# Nanobody mutations at a helical face of barstar

A tryptophan on a loop marked one edge of the binding site on the target, barstar from Zymobacter, an inhibitor of the ribonuclease barnase. The rest of the site was helical, mixing acidic side chains with nonpolar patches and an arginine. All structures and binding outcomes described here were computed, and none was measured.

Target sequence: MQIPIDGQQIHSFDDFFQQCATALGDEVTWCHDLDGLHELLVTGLPKATTLVWASAATSRAALGDEQYLELVDVLENAVHVQRRFGWAGAFAYQLA

Starting nanobody sequence: QVQLVESGGGLVQPGGSLRLSCVDSRSILDAYSQNWYRQAPGKERELVAALFKSGSTAYADSVKGRFTISRDNAKNTVYLQMRDLKPEDTAVYYCNLELGYRGAGSPWGQGTQVTVSS

A model of the two together, with the target as the first chain:
């Protein structure tokens, strides 16, 4: 499964959460902070899910470096947690 | 500094049970997740259980259905209940708090030895 993120439409964490929720059909409320996003990415995804963040540089410009890097850290941590469990079909992401 | 103390390990027969404890009064509630790892001789440390702020849990496939992670917020204690223990579960068990999104964890403690042998 792929979670497409349109980076040209990312101006806040809420924008990112909304696009994830749209792809997954989840309620936005449990994904309204970075802790909720992390838990979703670790435990709430179908096997072999890839998040594709298109135009990530545009998102970085709009969010600022600090918020952008926090989102990337959440994505990276989710990959590490799934890898540390040794689960098949682990979560992956691409910054484009 | 965060200082985690693991306890509850020991020698047990196959099929037996142990409950491990991990105590740290200062950061358990603020942690991103509370985790149990184990390390067998000659192997890398592996994640066996995680407990998130929401109360959700996750387990390695090798322990799923046999191990249960929980916490007692009043005692700032995280538990790992291990049932139906197997020789393959023999390891030093460590608890760890995931403190940040970069996978940064609390410093490792000394751990507690679990030995499962007939």
């Amino acid at each position: 499964m792929q979670i497409p993120i349109d980076g040209q439409q990312i101006h806040s964490f809420d924008d990112f959460f909304q696009q994830c929720a749209t792809a997954l059909g989840d309620e936005v409320t449990w994904c309204h902070d970075l802790d909720g996003l992390h838990e979703l990415l670790v435990t709430g995804l179908p096997k072999a899910t890839t998040l594709v963040w298109a135009s990530a540089a545009t998102s970085r410009a709009a969010l600022g470096d600090e918020q952008y890097l926090e989102l990337v850290d959440v994505l990276e941590n989710a990959v590490h947690v799934q890898r540390r469990f040794g689960w098949a079909g682990a979560f992956a992401y691409q910054l484009a | 500094q965060v200082q985690l103390v693991e306890s509850g390990g020991g020698l047990v027969q196959p099929g037996g049970s142990l409950r491990l404890s991990c105590v740290d009064s200062r950061s358990i509630l603020d942690a991103y997740s509370q985790n149990w790892y184990r390390q067998a001789p000659g192997k890398e440390r592996e994640l066996v259980a995680a407990l998130f702020k929401s109360g959700s849990t996750a387990y390695a496939d090798s322990v799923k259905g046999r191990f249960t992670i929980s916490r007692d917020n009043a005692k700032n204690t995280v538990y790992l209940q291990m049932r139906d223990l197997k020789p393959e579960d023999t390891a030093v068990y460590y608890c760890n708090l995931e403190l940040g999104y970069r996978g940064a964890g609390s410093p490792w403690g000394q751990g507690t030895q679990v030995t499962v042998s007939s």

Residues were numbered sequentially along each chain, without an antibody numbering scheme. Each design was made from, and compared with, the best one so far, called the reference. Mutations were always in the binder, and target residues are labelled as such.

In the starting model, CDR1 met target D35 and H38. CDR2 ran from target H38 to W87, framework residues lay against target R84 and F85, and CDR3 reached target D73, V74 and N77.

## 1. Y59W, Y101W and G103L

Against the reference, Y59W, Y101W and G103L were predicted to leave binding about unchanged, and were not kept. Position 59 in CDR2 retained its hydrogen bond to target W87, which used the binder's backbone. In CDR3, W101 packed more broadly, reaching target H38, but lost the tyrosine's hydrogen bonds to target D35 and N77, so gain and loss may have cancelled. Position 103 stayed clear of the target.

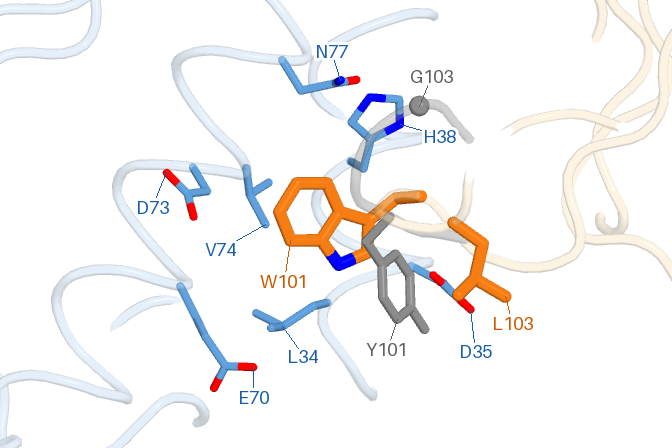
Y101W and G103L near target D35, H38, D73 and N77, with the old binder laid onto the new pose (old side chains gray, new ones orange, target residues blue). The close-ups each come from a single predicted structure, whose polar contacts are dashed; the discussion ignores those that don't recur across predictions.

## 2. A50V and F52L

The A50V, F52L mutant was classed as affinity-reducing in the prediction. In the reference, these CDR2 residues packed against the target, A50 on F85 and F52 on H38, E39, V42 and T43. The mutant could not be placed reliably. Valine may have crowded a tight spot, or leucine may have covered less surface than the flat ring.

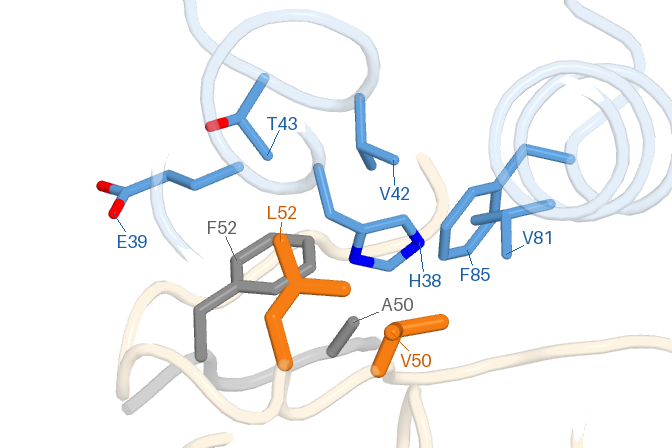
F52L and A50V with target H38, E39, V42, T43 and F85.

## 3. T57G and G100S

Predicted binding improved greatly with T57G and G100S, and this design became the reference. Neither position, in CDR2 and CDR3 respectively, held a steady contact before or after. Binder Y32 switched its hydrogen bond from target H38 to N77, and Y101 left target L34. The contacts did not explain so large a gain, although altered loop conformations might.

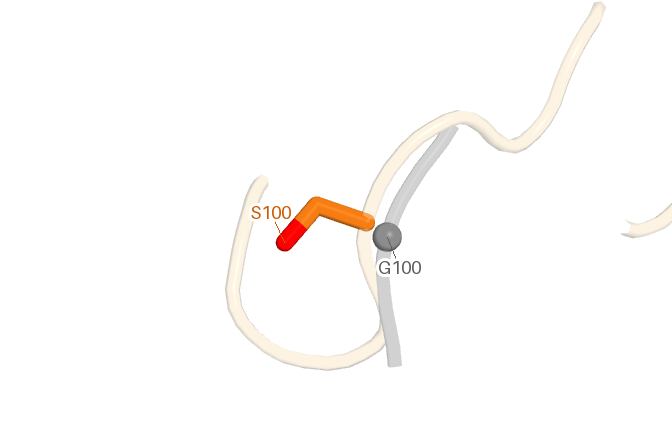
G100S, with no target residue close enough to be drawn.

## 4. G57P and A104R

With G57P and A104R, the binder likely ranked below the reference. Neither site engaged the target in either model, but binder K53 stopped packing on target D35. Proline restricts the backbone far more than glycine and may have distorted CDR2, though its effect was not separated from that of A104R in CDR3.

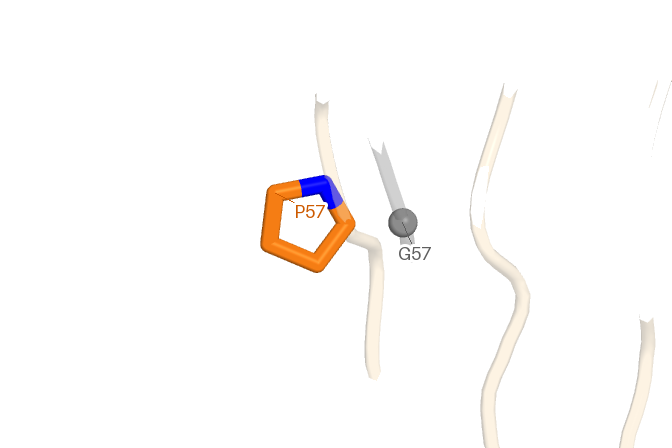
G57P, with no target residue within drawing range.

## 5. K53H and R102Y

Given K53H and R102Y, the variant was expected to fall far short of the reference in binding. K53 in CDR2 had formed a salt bridge with target D35, and R102 in CDR3 another with target D73. The replacements kept only the packing, and binder Y32 lost its hydrogen bond to target N77. Removing two positive charges from an acidic face plausibly hurt, but the cost could not be divided between them.

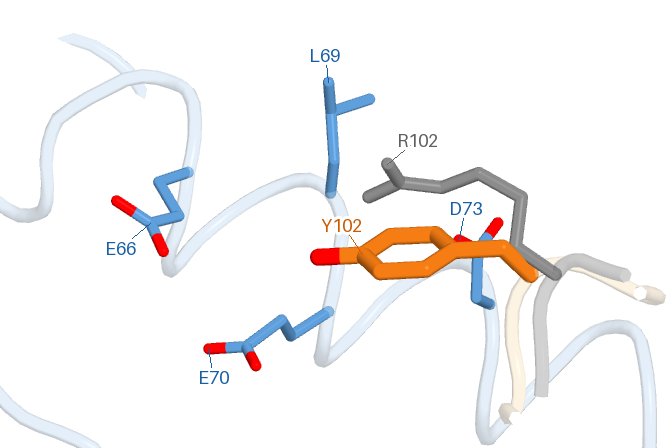
R102Y beside target E66, L69, E70 and D73.

## 6. F52L and Y59F

F52L and Y59F were predicted to make a much poorer binder. Leucine still packed on target E39 and V42 but no longer reached T43, while F59 lost the backbone hydrogen bond to target W87. Binder A58 also came away from that tryptophan. New packing by binder S54, S56 and A60 evidently did not compensate for the looser fit at these points.

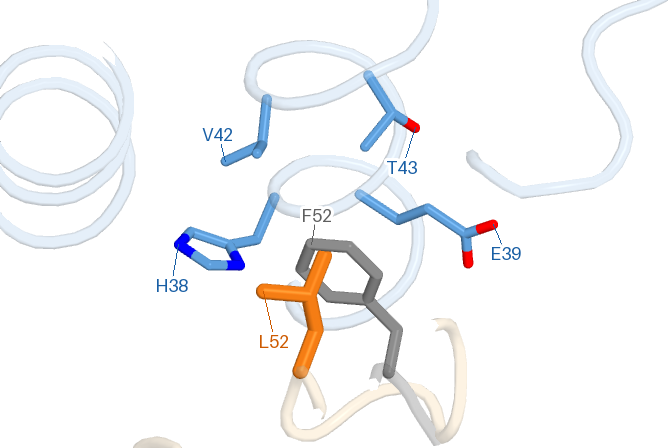
F52L against target H38, E39, V42 and T43.

## 7. K53H and L99G

The K53H, L99G mutant was predicted to be affinity-enhancing and became the reference. H53 replaced the salt bridge to target D35 with a hydrogen bond and kept its packing. G99 in CDR3 only grazed target N77. Binder Y32, however, traded its hydrogen bond to target N77 for bonds to D73 and the V74 backbone, and packed on V74. This reseating may have driven the gain. It also suggested that K53H alone did not account for the loss in design 5.

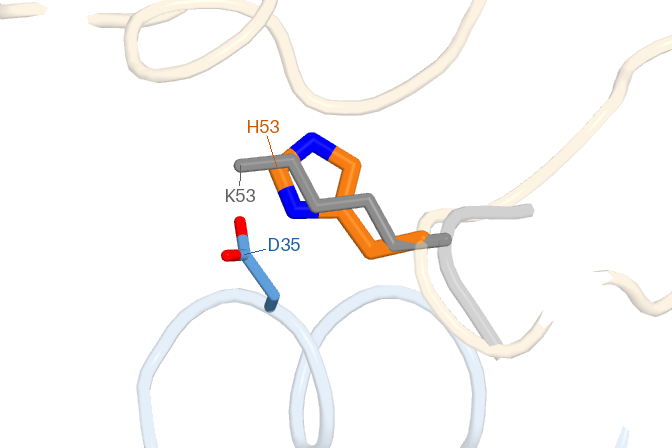
K53H next to target D35.

## 8. Y32F and R102K

Modelled binding worsened with Y32F and R102K. In CDR1, F32 preserved the packing on target H38, D73, V74 and N77, but without a hydroxyl it could not bond to D73 or the V74 backbone. Position 102 had no steady partner in either model, which made the missing hydroxyl the likelier cause.

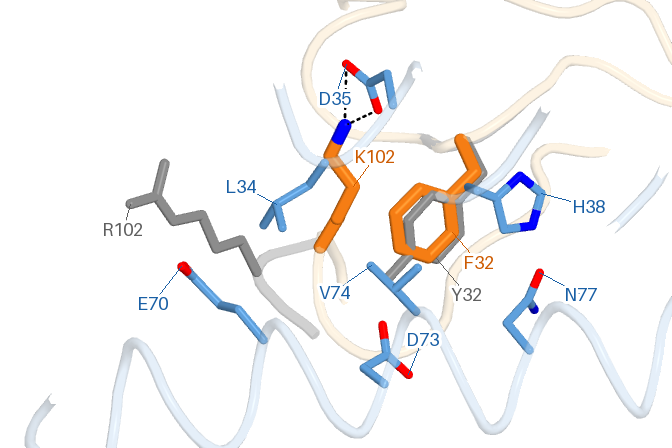
Y32F and R102K near target H38, E70, D73, V74 and N77.

## 9. Y32L, S54K and E98D

With Y32L, S54K and E98D, the binder was predicted to rank below the reference. L32 retained only the packing on target H38. In CDR3, the shorter D98 still hydrogen-bonded to target N77 but no longer packed on it or on V81. K54 in CDR2 gained a salt bridge to target D33 and packing around D35 and E39, apparently too little to offset these losses.

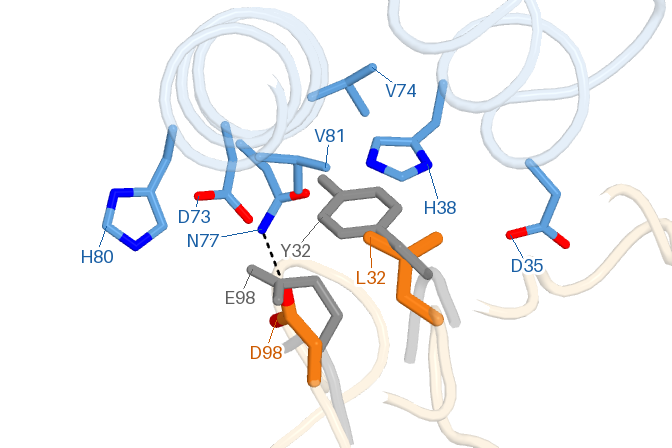
Y32L and E98D with target H38, D73, V74, N77 and V81.

## 10. D30G, G99N and A104R

Given D30G, G99N and A104R, the variant was expected to surpass the reference in binding, and it took over that role. Positions 30 (CDR1) and 104 remained off the interface, and N99 only brushed target D73 and N77. Elsewhere, binder A58 and Y59 regained their contacts with target W87, and R102 formed a salt bridge with target E66. The more positive net charge may have suited the acidic target, but no mutation could be credited alone.

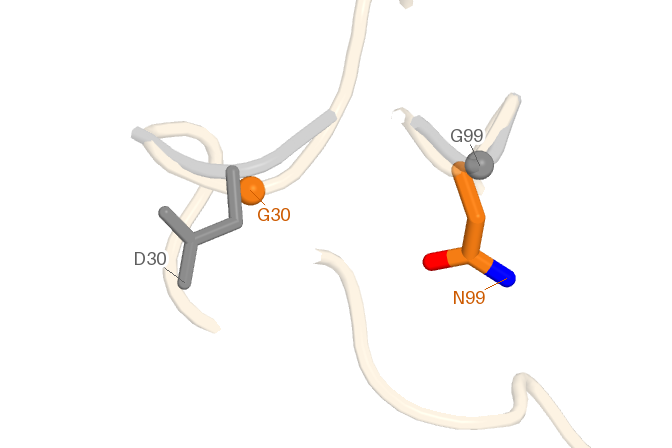
G99N and D30G, with no target residue near enough to be shown.

## 11. F52N and S100Y

F52N and S100Y were predicted to leave a far poorer binder, and the model gave no dependable pose. F52 had covered target E39, V42 and T43, a partly nonpolar patch that a small polar amide would suit badly. S100 had only skimmed target D73, so a bulky tyrosine there might also have disturbed CDR3.

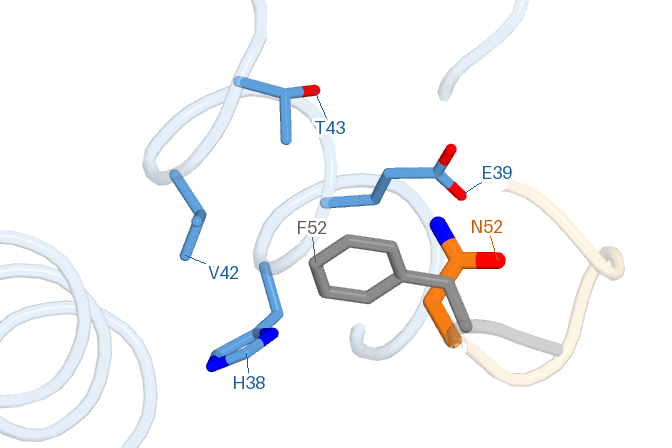
F52N near target H38, E39, V42 and T43, with the variant laid onto the earlier design's pose.

## 12. A31S and S54R

The A31S, S54R mutant was classed as strongly affinity-reducing in the prediction. S31 in CDR1 lost the alanine's faint contact with target D35. R54 packed on target E39 and bonded to it through the binder backbone, but formed no salt bridge. Binder Y32 lost its hold on target D73 and V74, suggesting that the mutations had shifted the wider interface.

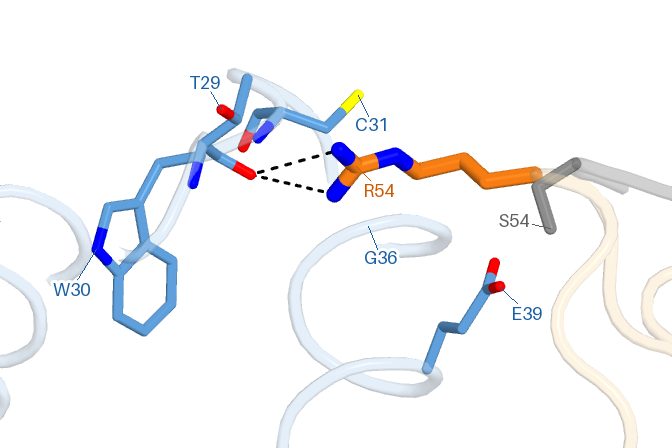
S54R among target T29, W30, C31, G36 and E39.

## 13. F52I, S54N and Y59L

Predicted binding worsened sharply with F52I, S54N and Y59L, and the complex could not be modelled with confidence. All three CDR2 sites had engaged the target: F52 on the patch around V42, S54 at E39 and the Y59 backbone at W87. The result fitted a need for an aromatic ring at 52, without isolating it.

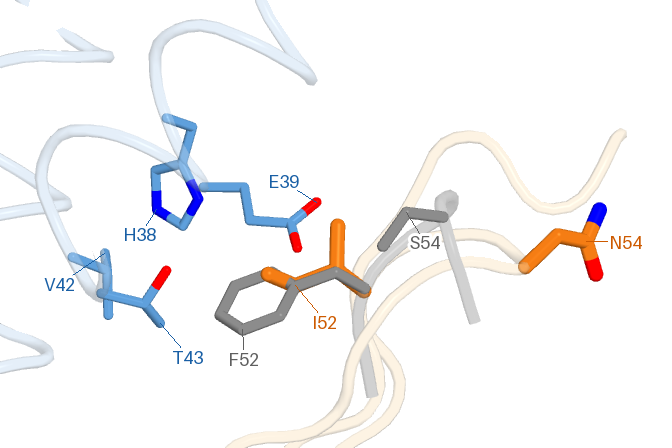
F52I and S54N near target H38, E39, V42 and T43, with the variant superimposed on the earlier design's pose.

## 14. H53K and S56R

With H53K and S56R, the binder likely ranked below the reference. K53 added a salt bridge to its packing on target D35, and R56 in CDR2 turned a marginal contact with target E39 into another. Binder Y32, however, left target D73 and V74 and bonded to N77 again. The new charge pairs were apparently worth less than the tyrosine's previous position.

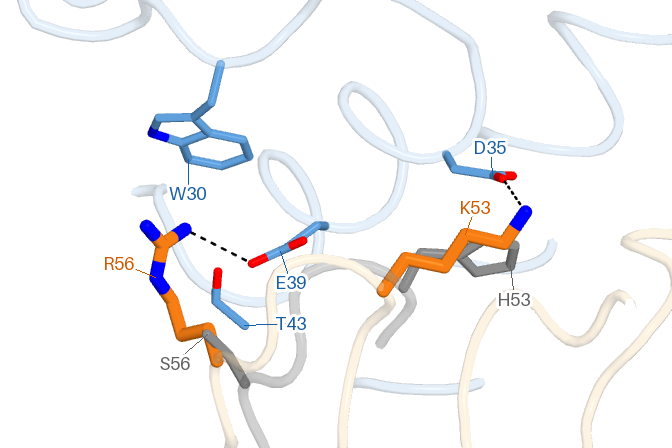
H53K and S56R with target W30, D35, E39 and T43.

## 15. H53K and R102Y

Given H53K and R102Y, the variant was expected to bind less well than the reference. K53 again paired with target D35. R102 had bridged target E66 and E70, whereas Y102 found no steady partner, and binder Y101 came off target L69. As in design 5, tyrosine seemed a poor substitute for a cation beside this acidic helix.

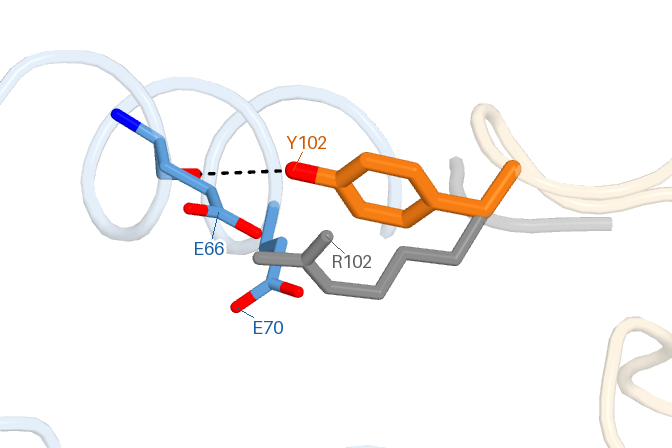
R102Y beside target E66 and E70.

## 16. L29S, A58L and E98L

L29S, A58L and E98L were predicted to yield a much poorer binder, with no trustworthy pose. L29 in CDR1 had not engaged the target. A58 had fitted against target F85 and W87, where leucine may have been too large. E98 had packed on target N77 and V81, hydrogen-bonded to N77 and formed a salt bridge with R84, and leucine could supply neither polar interaction.

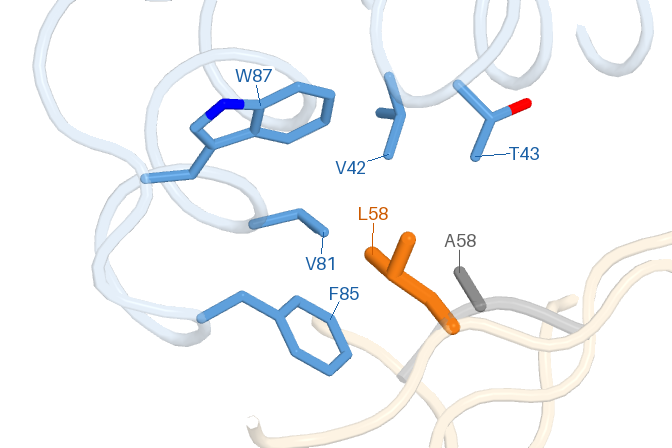
A58L with target V42, T43, V81, F85 and W87.

## 17. H53S and E98L

The H53S, E98L mutant was predicted to be strongly affinity-reducing. S53 still packed on target D35, but L98 gave up the bonds to target N77 and R84 and made only glancing contact with H38 and N77. Binder Y32 also lost its hydrogen bonds. Removal of the carboxylate was the more evident explanation.

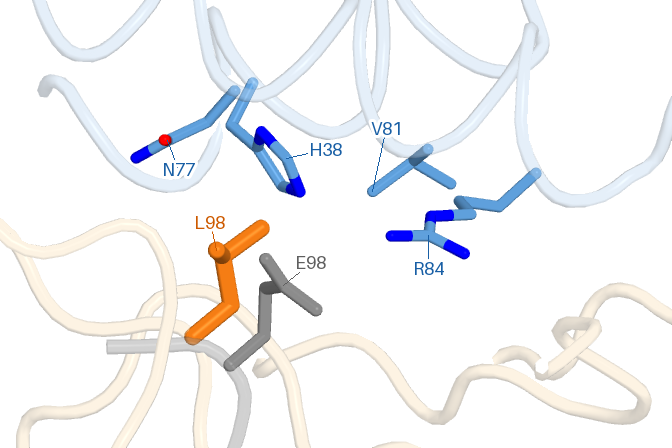
E98L near target H38, N77, V81 and R84.

## 18. H53R and E98Q

Computed binding worsened greatly with H53R and E98Q. R53 formed a salt bridge with target D35. Q98, similar to glutamate in size but uncharged, lost target R84 and V81 and scarcely reached N77, while binder Y32 again left target D73 and V74. Position 98 thus appeared to need charge as well as length, although it was never mutated alone.

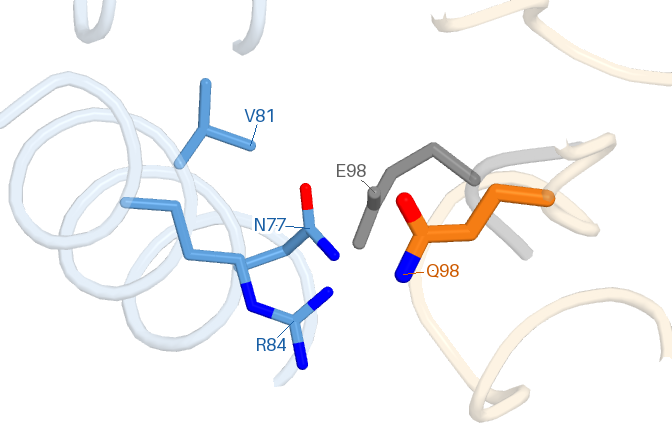
E98Q with target N77, V81 and R84.

## Final design and preferences of the target

Design 10 was the best overall, with a confidently modelled interface and far better predicted binding than the start. It carried D30G, K53H, T57G, L99N, G100S and A104R.

Final nanobody sequence: QVQLVESGGGLVQPGGSLRLSCVDSRSILGAYSQNWYRQAPGKERELVAALFHSGSGAYADSVKGRFTISRDNAKNTVYLQMRDLKPEDTAVYYCNLENSYRGRGSPWGQGTQVTVSS

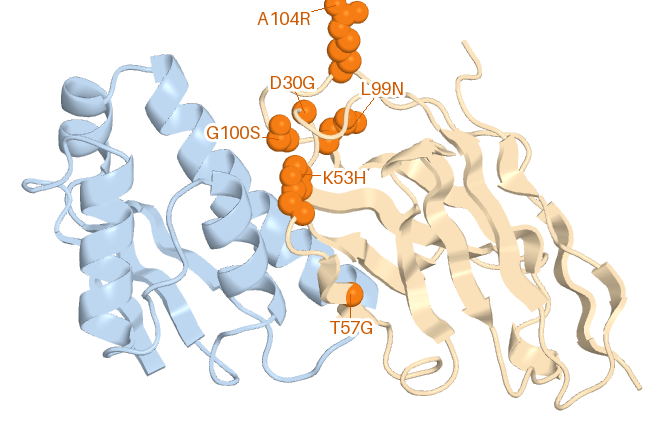
The final complex, with the target pale blue, the binder pale orange and side chains that differ from the start as orange spheres.

The predictions favored a tyrosine at binder position 32, with its ring on target H38, V74 and N77 and its hydroxyl bonded to D73 and the V74 backbone. They also favored phenylalanine at 52 over target E39, V42 and T43, glutamate at 98 between target N77 and R84, and arginine at 102 facing target E66 and E70. Histidine at 53 met target D35, and a small serine at 54 bonded to target E39.

Binder L47, A50, A58 and A60 packed around target F85, with small side chains apparently suiting 50 and 58, while the Y59 backbone held target W87. Binder Y101 lay along target L69, E70 and D73. Tryptophan appeared tolerable at 59 and 101 in the starting background.

The predictions disfavored designs that removed the ring at 52, the hydroxyl at 32, the glutamate at 98 or the arginine at 102. Designs that added lysine or arginine at 53, 54 or 56 also fared worse, even when new salt bridges formed. The gains came mostly with loop mutations that made little direct contact, which may have helped the existing contact residues to settle. Because mutations were always combined, these preferences remained inferences.